Substitutions in a minibinder against a Saprospira grandis immunity-domain protein

The target was a colicin D immunity protein domain-containing protein from Saprospira grandis, possibly a single domain of the full protein. Its site was a mostly helical surface of acidic and hydrophobic residues, bordered by arginines in loops.

Target sequence: MLKKIATDINRLADMIWGEDYYDETEIDEFATAIDVDLGLYQLDSRKRYDPELEELRLKFIKILADWESIR

Starting 74-residue minibinder: RRRRRLSKEELRFVRPFWRIVRALIEIAEAKRRARGEEDEHISLESILRAAEDFFKRAGYSPEAVEVAKDFILQ

The predicted pose of the binder on its target:
Amino acid sequence: MLKKIATDINRLADMIWGEDYYDETEIDEFATAIDVDLGLYQLDSRKRYDPELEELRLKFIKILADWESIR
Amino acid sequence: RRRRRLSKEELRFVRPFWRIVRALIEIAEAKRRARGEEDEHISLESILRAAEDFFKRAGYSPEAVEVAKDFILQ
């Protein structure tokens, strides 16, 4: 699960900053899907502190903040 | 693999639905921590039912709610 989420976060960054054009709705949908996966992983996790999960969450939040700043 | 693609109109319903679901998850986890019941199962189905009830009372169509539930459950 976390490996897939990490891959998707990197793809989101590539959609925003990469060479190909993606419209705003497509980026927003993919970001929403990642947010859902992060939230469902948190719900299923019995570990309250997971440093790998927290690292991915912070990376995701930064990508979203950067996206908001240039959109 | 990402979830089924949504139209712009569908995404307008899905995003606020997910925000409510997310808030309910955080509340359930806070209650579990406060009780010290870390092995307690938190039911995604119960959370989705509560979110569904909230949005139906707010006037959203059953069809919109089902699209949002399907997106989350894929």
């Amino acid at each position: 699960m976390l490996k897939k989420i990490a891959t998707d976060i990197n793809r989101l960054a590539d959609m925003i900053w990469g060479e190909d054009y993606y419209d705003e709705t497509e980026i927003d949908e993919f970001a929403t899907a990642i947010d859902v996966d992060l939230g469902l992983y948190q719900l299923d996790s019995r570990k309250r502190y997971d440093p790998e999960l927290e690292e991915l969450r912070l990376k995701f939040i930064k990508i979203l903040a950067d996206w908001e700043s240039i959109r | 693999r990402r979830r089924r693609r949504l139209s712009k109109e569908e995404l307008r319903f899905v995003r606020p639905f997910w925000r409510i679901v997310r808030a309910l998850i955080e509340i359930a986890e806070a209650k579990r921590r406060a009780r010290g019941e870390e092995d307690e199962h938190i039911s995604l189905e119960s959370i989705l039912r509560a979110a569904e009830d909230f949005f139906k009372r707010a006037g959203y169509s059953p069809e919109a709610v089902e699209v949002a539930k399907d997106f989350i459950l894929q």

The site ran from target T25, E26, D28 and E29, through V36, G39, L40 and L43, to R46 and R48. All structures and binding changes came from computer prediction, and none was measured in the lab. Each trial was compared with the baseline, the best design up to that point.

Trial 1 made E38D and L44M in the binder. On this prediction, the pair would weaken binding. Loop residue E38 had grazed target R46 and R48, whereas the shorter aspartate made no lasting contact. In helix 2, M44 still lay against target L40 and L43, but binder W18 lost its contact with L40. Either substitution could have been responsible.

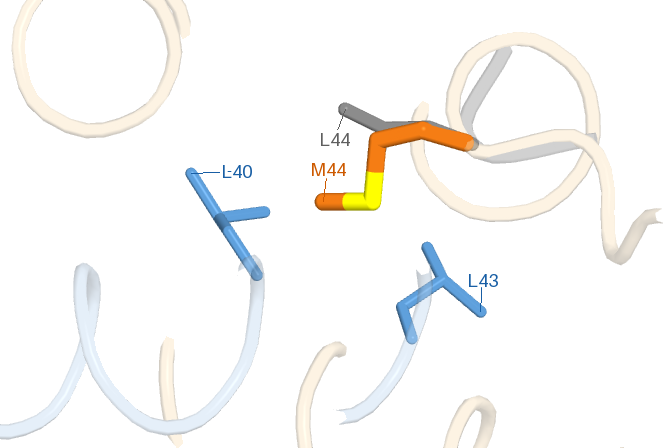
L44M beside target L40 and L43, with the old side chain in gray, the new one in orange and target residues in blue. These views use one predicted model apiece and draw its polar contacts as dashes; only those that persist from model to model count as bonds in the text.

Trial 2 set the R22K and R57A variant against the baseline, and its predicted binding was superior. In helix 1, R22 had touched target G39 and hydrogen-bonded to Q42, but it also sat near the like charge of target R57. K22 instead formed a salt bridge with target D35. Binder position 57 had no persistent contact as either residue. Trading repulsion for attraction was a plausible explanation, though R22K was not tested alone. Both substitutions entered the baseline.

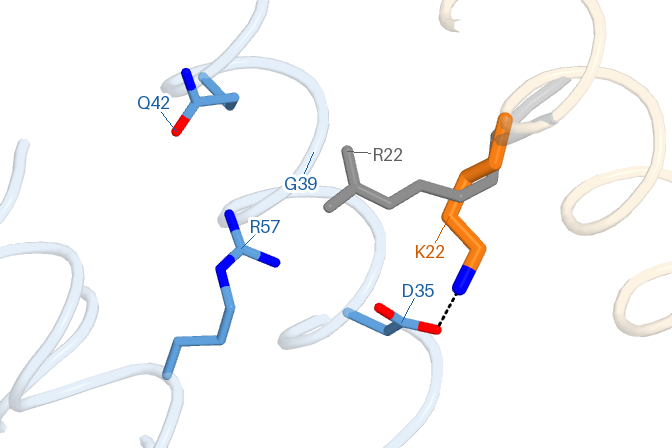
R22K with target D35, G39, Q42 and R57.

Trial 3 introduced L6Y and I72D, and modelled binding weakened sharply. Loop residue L6 had rested against target E29 and made a backbone hydrogen bond to it, while I72 in helix 3 had covered target V36. The variant could not be placed reliably, so its contacts were unknown. A carboxylate facing valine was probably costly, but the bulkier tyrosine may also have interfered.

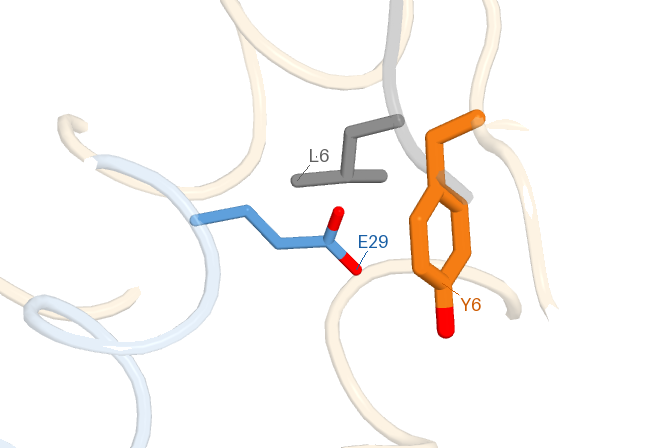
L6Y beside target E29.

In trial 4, the model estimated that D39E with I72L greatly diminished binding. Loop position 39 only brushed target R46 before and after, and L72 still met target V36. Binder W18, however, lost target L40. Leucine branches differently from isoleucine and may have shifted the packing, though these modest contact changes did not explain so large a drop.

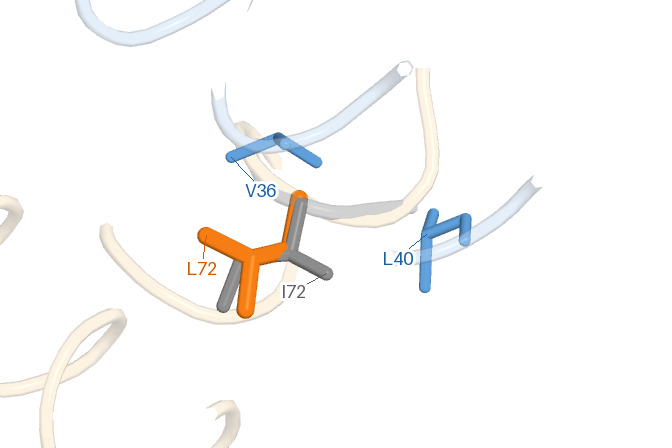
I72L with target V36 and L40.

Trial 5 combined L11N and H41W, a large predicted setback. L11 in helix 1 had lain across target D28 and E29. N11 kept E29 and hydrogen-bonded to D28 and T32, while loop position 41 traded a hydrogen bond to target R46 for packing against it. Binder R3 gained a salt bridge to target D37, and binder L6 and K8 reached T32 and T25, but binder R5 lost its salt bridges to E26 and E29. The new contacts apparently did not repay those lost.

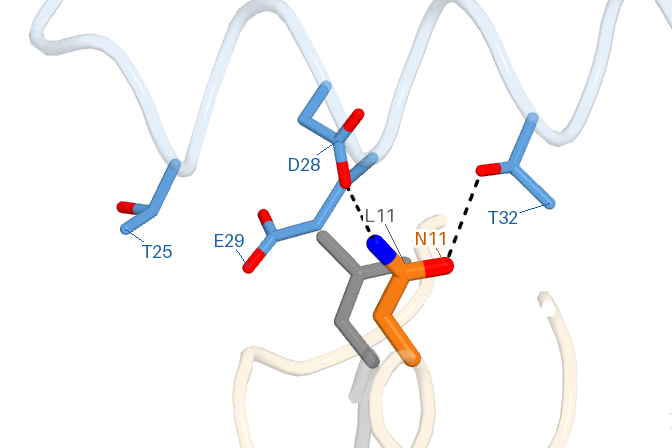
L11N among target T25, D28, E29 and T32.

The predicted outcome of trial 6, L11F with I42Y, was a loss of binding. F11 kept target D28 and E29 and added T32, but Y42 only skimmed target L43, which loop residue I42 had packed against. Other contacts appeared, including binder I47 with target L43, while binder W18 again lost target L40. The larger rings may have disturbed the fit over the hydrophobic patch.

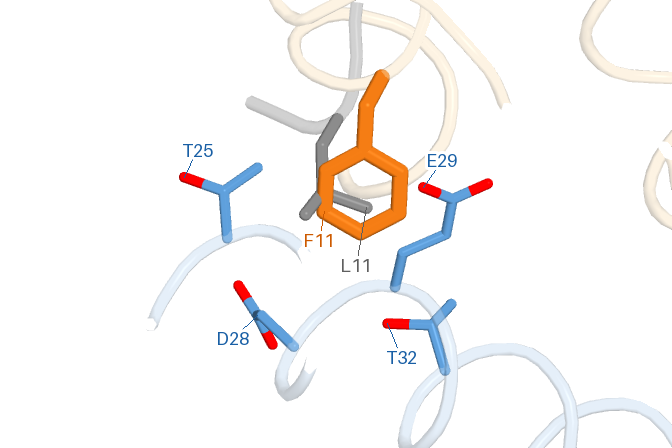
L11F among target T25, D28, E29 and T32.

Trial 7 made R15F and I25R, which on this prediction would leave binding far weaker. Both lay in helix 1. R15 had formed a salt bridge with target D28, despite the nearby target R71, and I25 had rested on target L43. No trustworthy arrangement of the complex emerged. Removing a charge pair and putting a charge against leucine were both plausible causes.

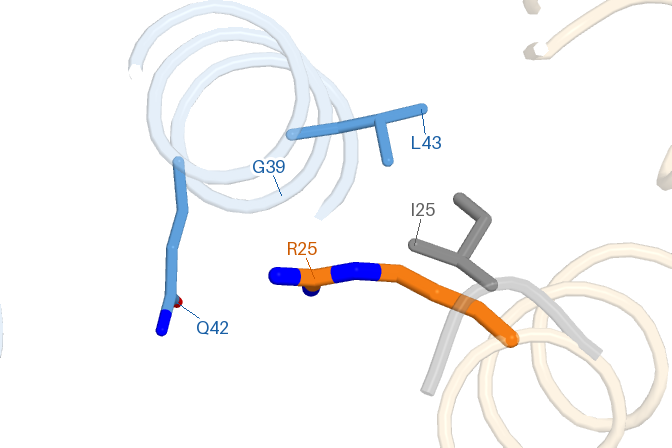
I25R near target G39, Q42 and L43.

Trial 8 compared the I25V and I72R variant with the baseline, and its computed binding was far inferior. The isoleucines had contacted target L43 and V36, respectively, and the variant's placement was again uncertain. Valine is only slightly smaller than isoleucine, so the charge facing V36 seemed the likelier cause, although the two were not separated.

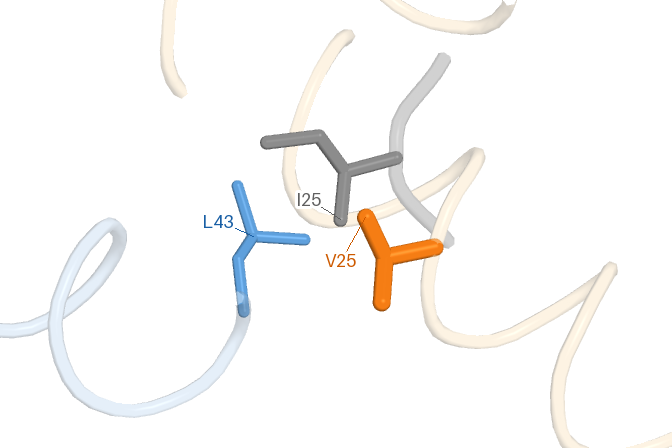
I25V beside target L43.

With K8R and L44Q in trial 9, predicted binding fell steeply. K8 in helix 1 had just grazed target T25, and R8 hydrogen-bonded to it. Q44 remained against target L40 and L43, but presented a polar amide to them, and binder W18 lost L40. That contact had also disappeared in the L44M variant, suggesting that leucine's shape helped organize the patch.

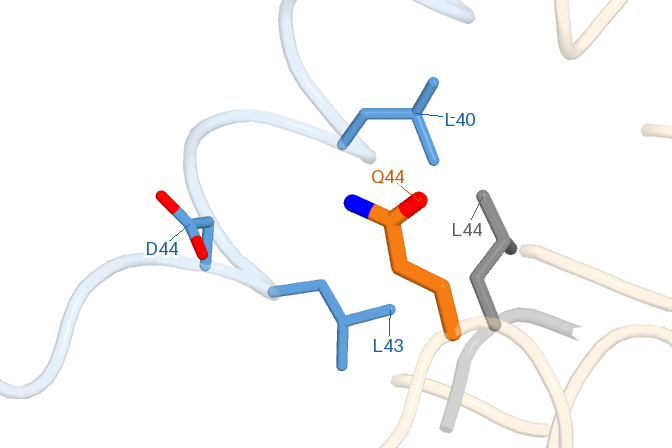
L44Q with target L40, L43 and D44.

For trial 10, the model estimated that K8N and W18L severely reduced binding. K8 had made only slight contact with target T25. W18, in helix 1, had spanned target D35, V36, G39 and L40 and hydrogen-bonded to D35. The variant found no dependable binding position. Leucine has neither the indole's breadth nor its hydrogen-bond donor, making W18L the more likely cause.

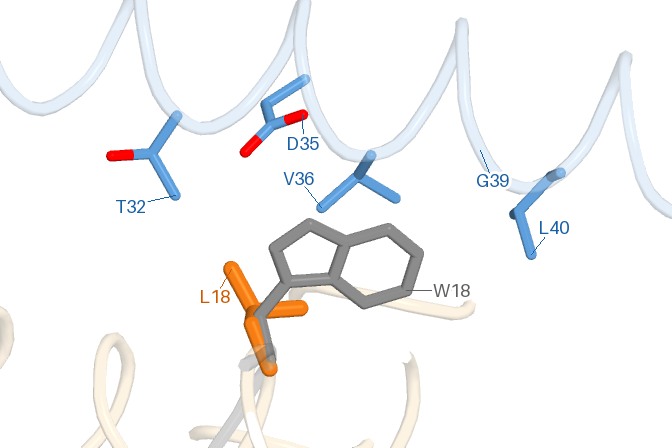
W18L near target T32, D35, V36, G39 and L40, with the variant laid onto the earlier design's pose.

Trial 11 paired L6G with D39E and amounted to a major setback in the prediction. G6 lost both the packing and the backbone hydrogen bond to target E29, and E39 lost the faint contact with target R46. Neighboring binder R5 also let go of target E26 and E29. Glycine may have loosened the N-terminal loop, but D39E had been part of the large drop in trial 4 too.

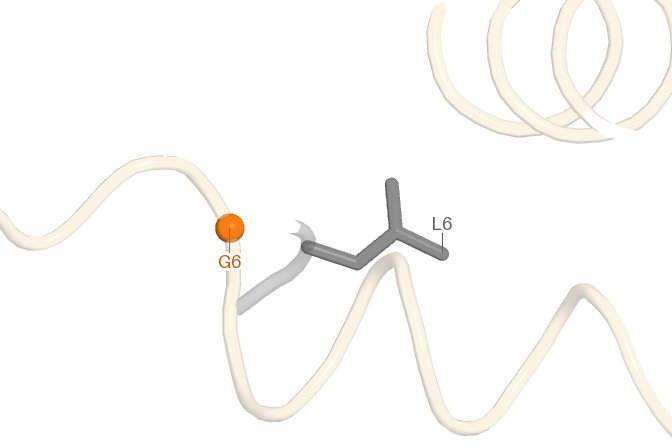
L6G, with the old binder laid onto the new pose and no target residue close enough to draw.

The outcome of R5Y with I72V, in trial 12, was a modelled loss of binding. Y5 still leaned on target E26 but could not make the arginine's salt bridges to E26 and E29. The smaller V72 only brushed target V36 and L40. Lost charge pairing and looser packing could each have contributed.

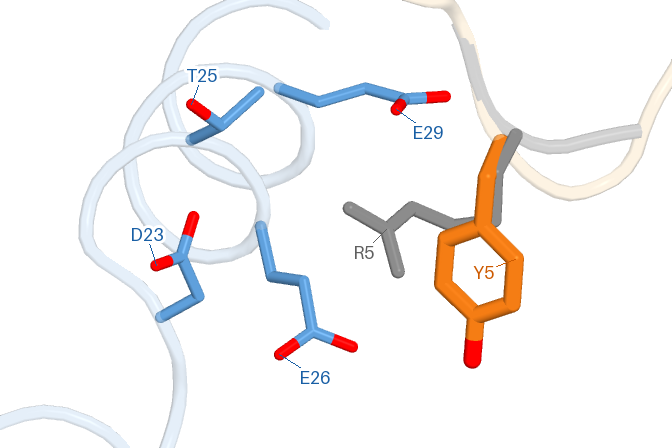
R5Y with target D23, T25, E26 and E29.

Trial 13 made W18F and H41W, and by this prediction binding would be much weaker. F18 kept target D35 and V36, but lost G39, L40 and the hydrogen bond to D35. W41 made no stable contact where histidine had hydrogen-bonded to target R46, and binder L11 gained target T32. The result suggested that an aromatic ring alone could not replace tryptophan, although H41W had also accompanied the large loss in trial 5.

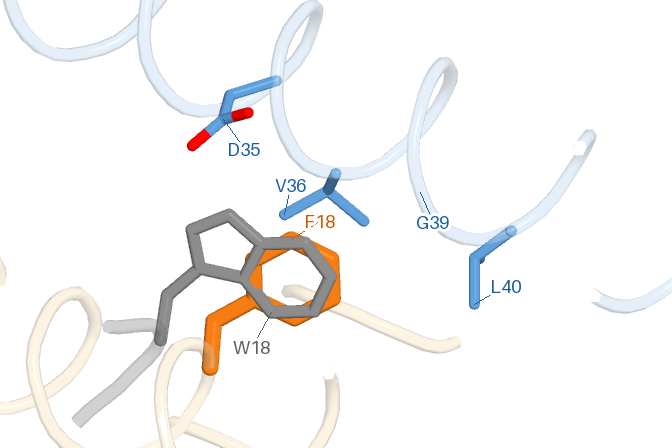
W18F with target D35, V36, G39 and L40.

Trial 14 set the E29L and I47L variant against the baseline, and its modelled binding was superior. Binder E29, in helix 1, had only skimmed target Q42 and L43, whereas L29 settled against both. In helix 2, L47 made light contact with target L43, which I47 had not held. Binder R32 also gained a hydrogen bond to the backbone of target S45. More nonpolar cover around L43 probably helped, though neither substitution was isolated. Both were carried forward.

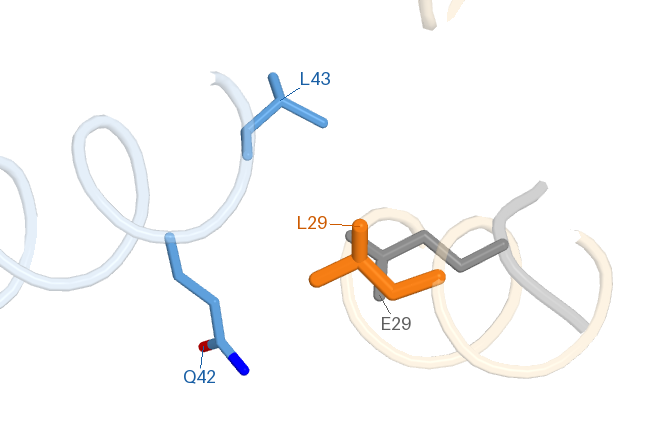
E29L beside target Q42 and L43.

With R5L and I72L in trial 15, computed binding weakened greatly. L5 stayed against target E26 but lost the salt bridge to target E29. L72 still touched target V36, yet binder F71 lost V36 and binder W18 lost L40. The latter loss echoed trial 4, suggesting that leucine at 72 unsettled the neighboring aromatics.

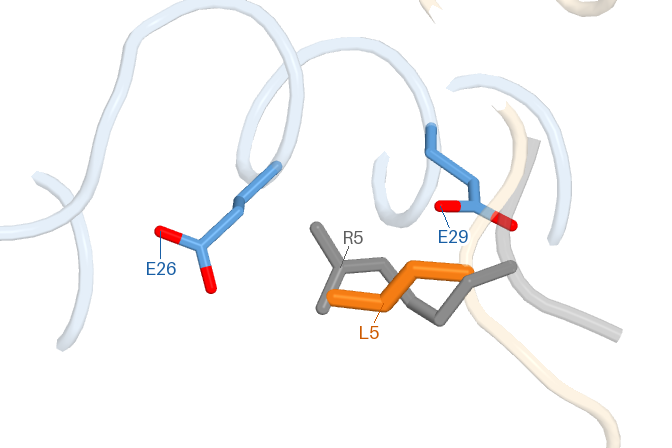
R5L with target E26 and E29.

In trial 16, the model estimated that A58Q and P62E left binding essentially unchanged. These positions, in helices 2 and 3, made no sustained target contact before or after. Binder R33 gained a contact with target R48, without evident benefit. The baseline was retained.

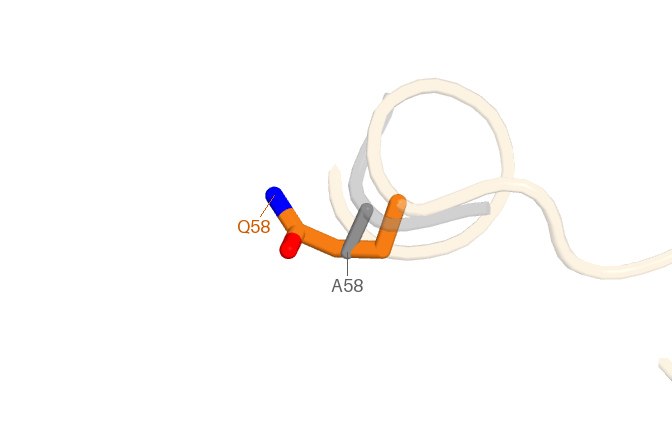
A58Q, with no target residue close enough to draw.

The best design was the one from trial 14, carrying R22K, E29L, I47L and R57A. It was predicted to bind far better than the start, with a confidently modelled interface.

Final sequence: RRRRRLSKEELRFVRPFWRIVKALIEIALAKRRARGEEDEHISLESLLRAAEDFFKAAGYSPEAVEVAKDFILQ

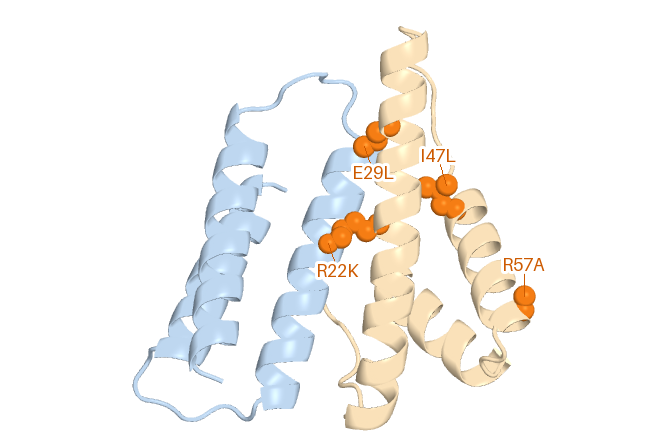
The final complex, with the target in pale blue, the binder in pale orange and side chains that differ from the start as orange spheres.

Because substitutions came in pairs, preferences at single positions remained inferences. The predictions favored a closely fitted nonpolar cover over target V36, L40 and L43. Binder W18 was central, offering a broad ring and a hydrogen bond to target D35, with F71 and I72 over V36, L44 against L40 and L43, and I25, L29 and I42 around L43. At the acidic end, they favored binder R5 and R15 paired with target E29 and D28, with L6 and L11 packed alongside. Binder K22 suited target D35, while binder E38 and D39 met target R48 and R46.

The predictions disfavored charged or polar groups on the hydrophobic patch, smaller residues at binder position 18, and removal of the arginines facing the acidic end. Even conservative swaps at binder positions 44 and 72 appeared only in variants predicted to bind less well, and extra peripheral contacts did not rescue designs in which W18 had lost target L40.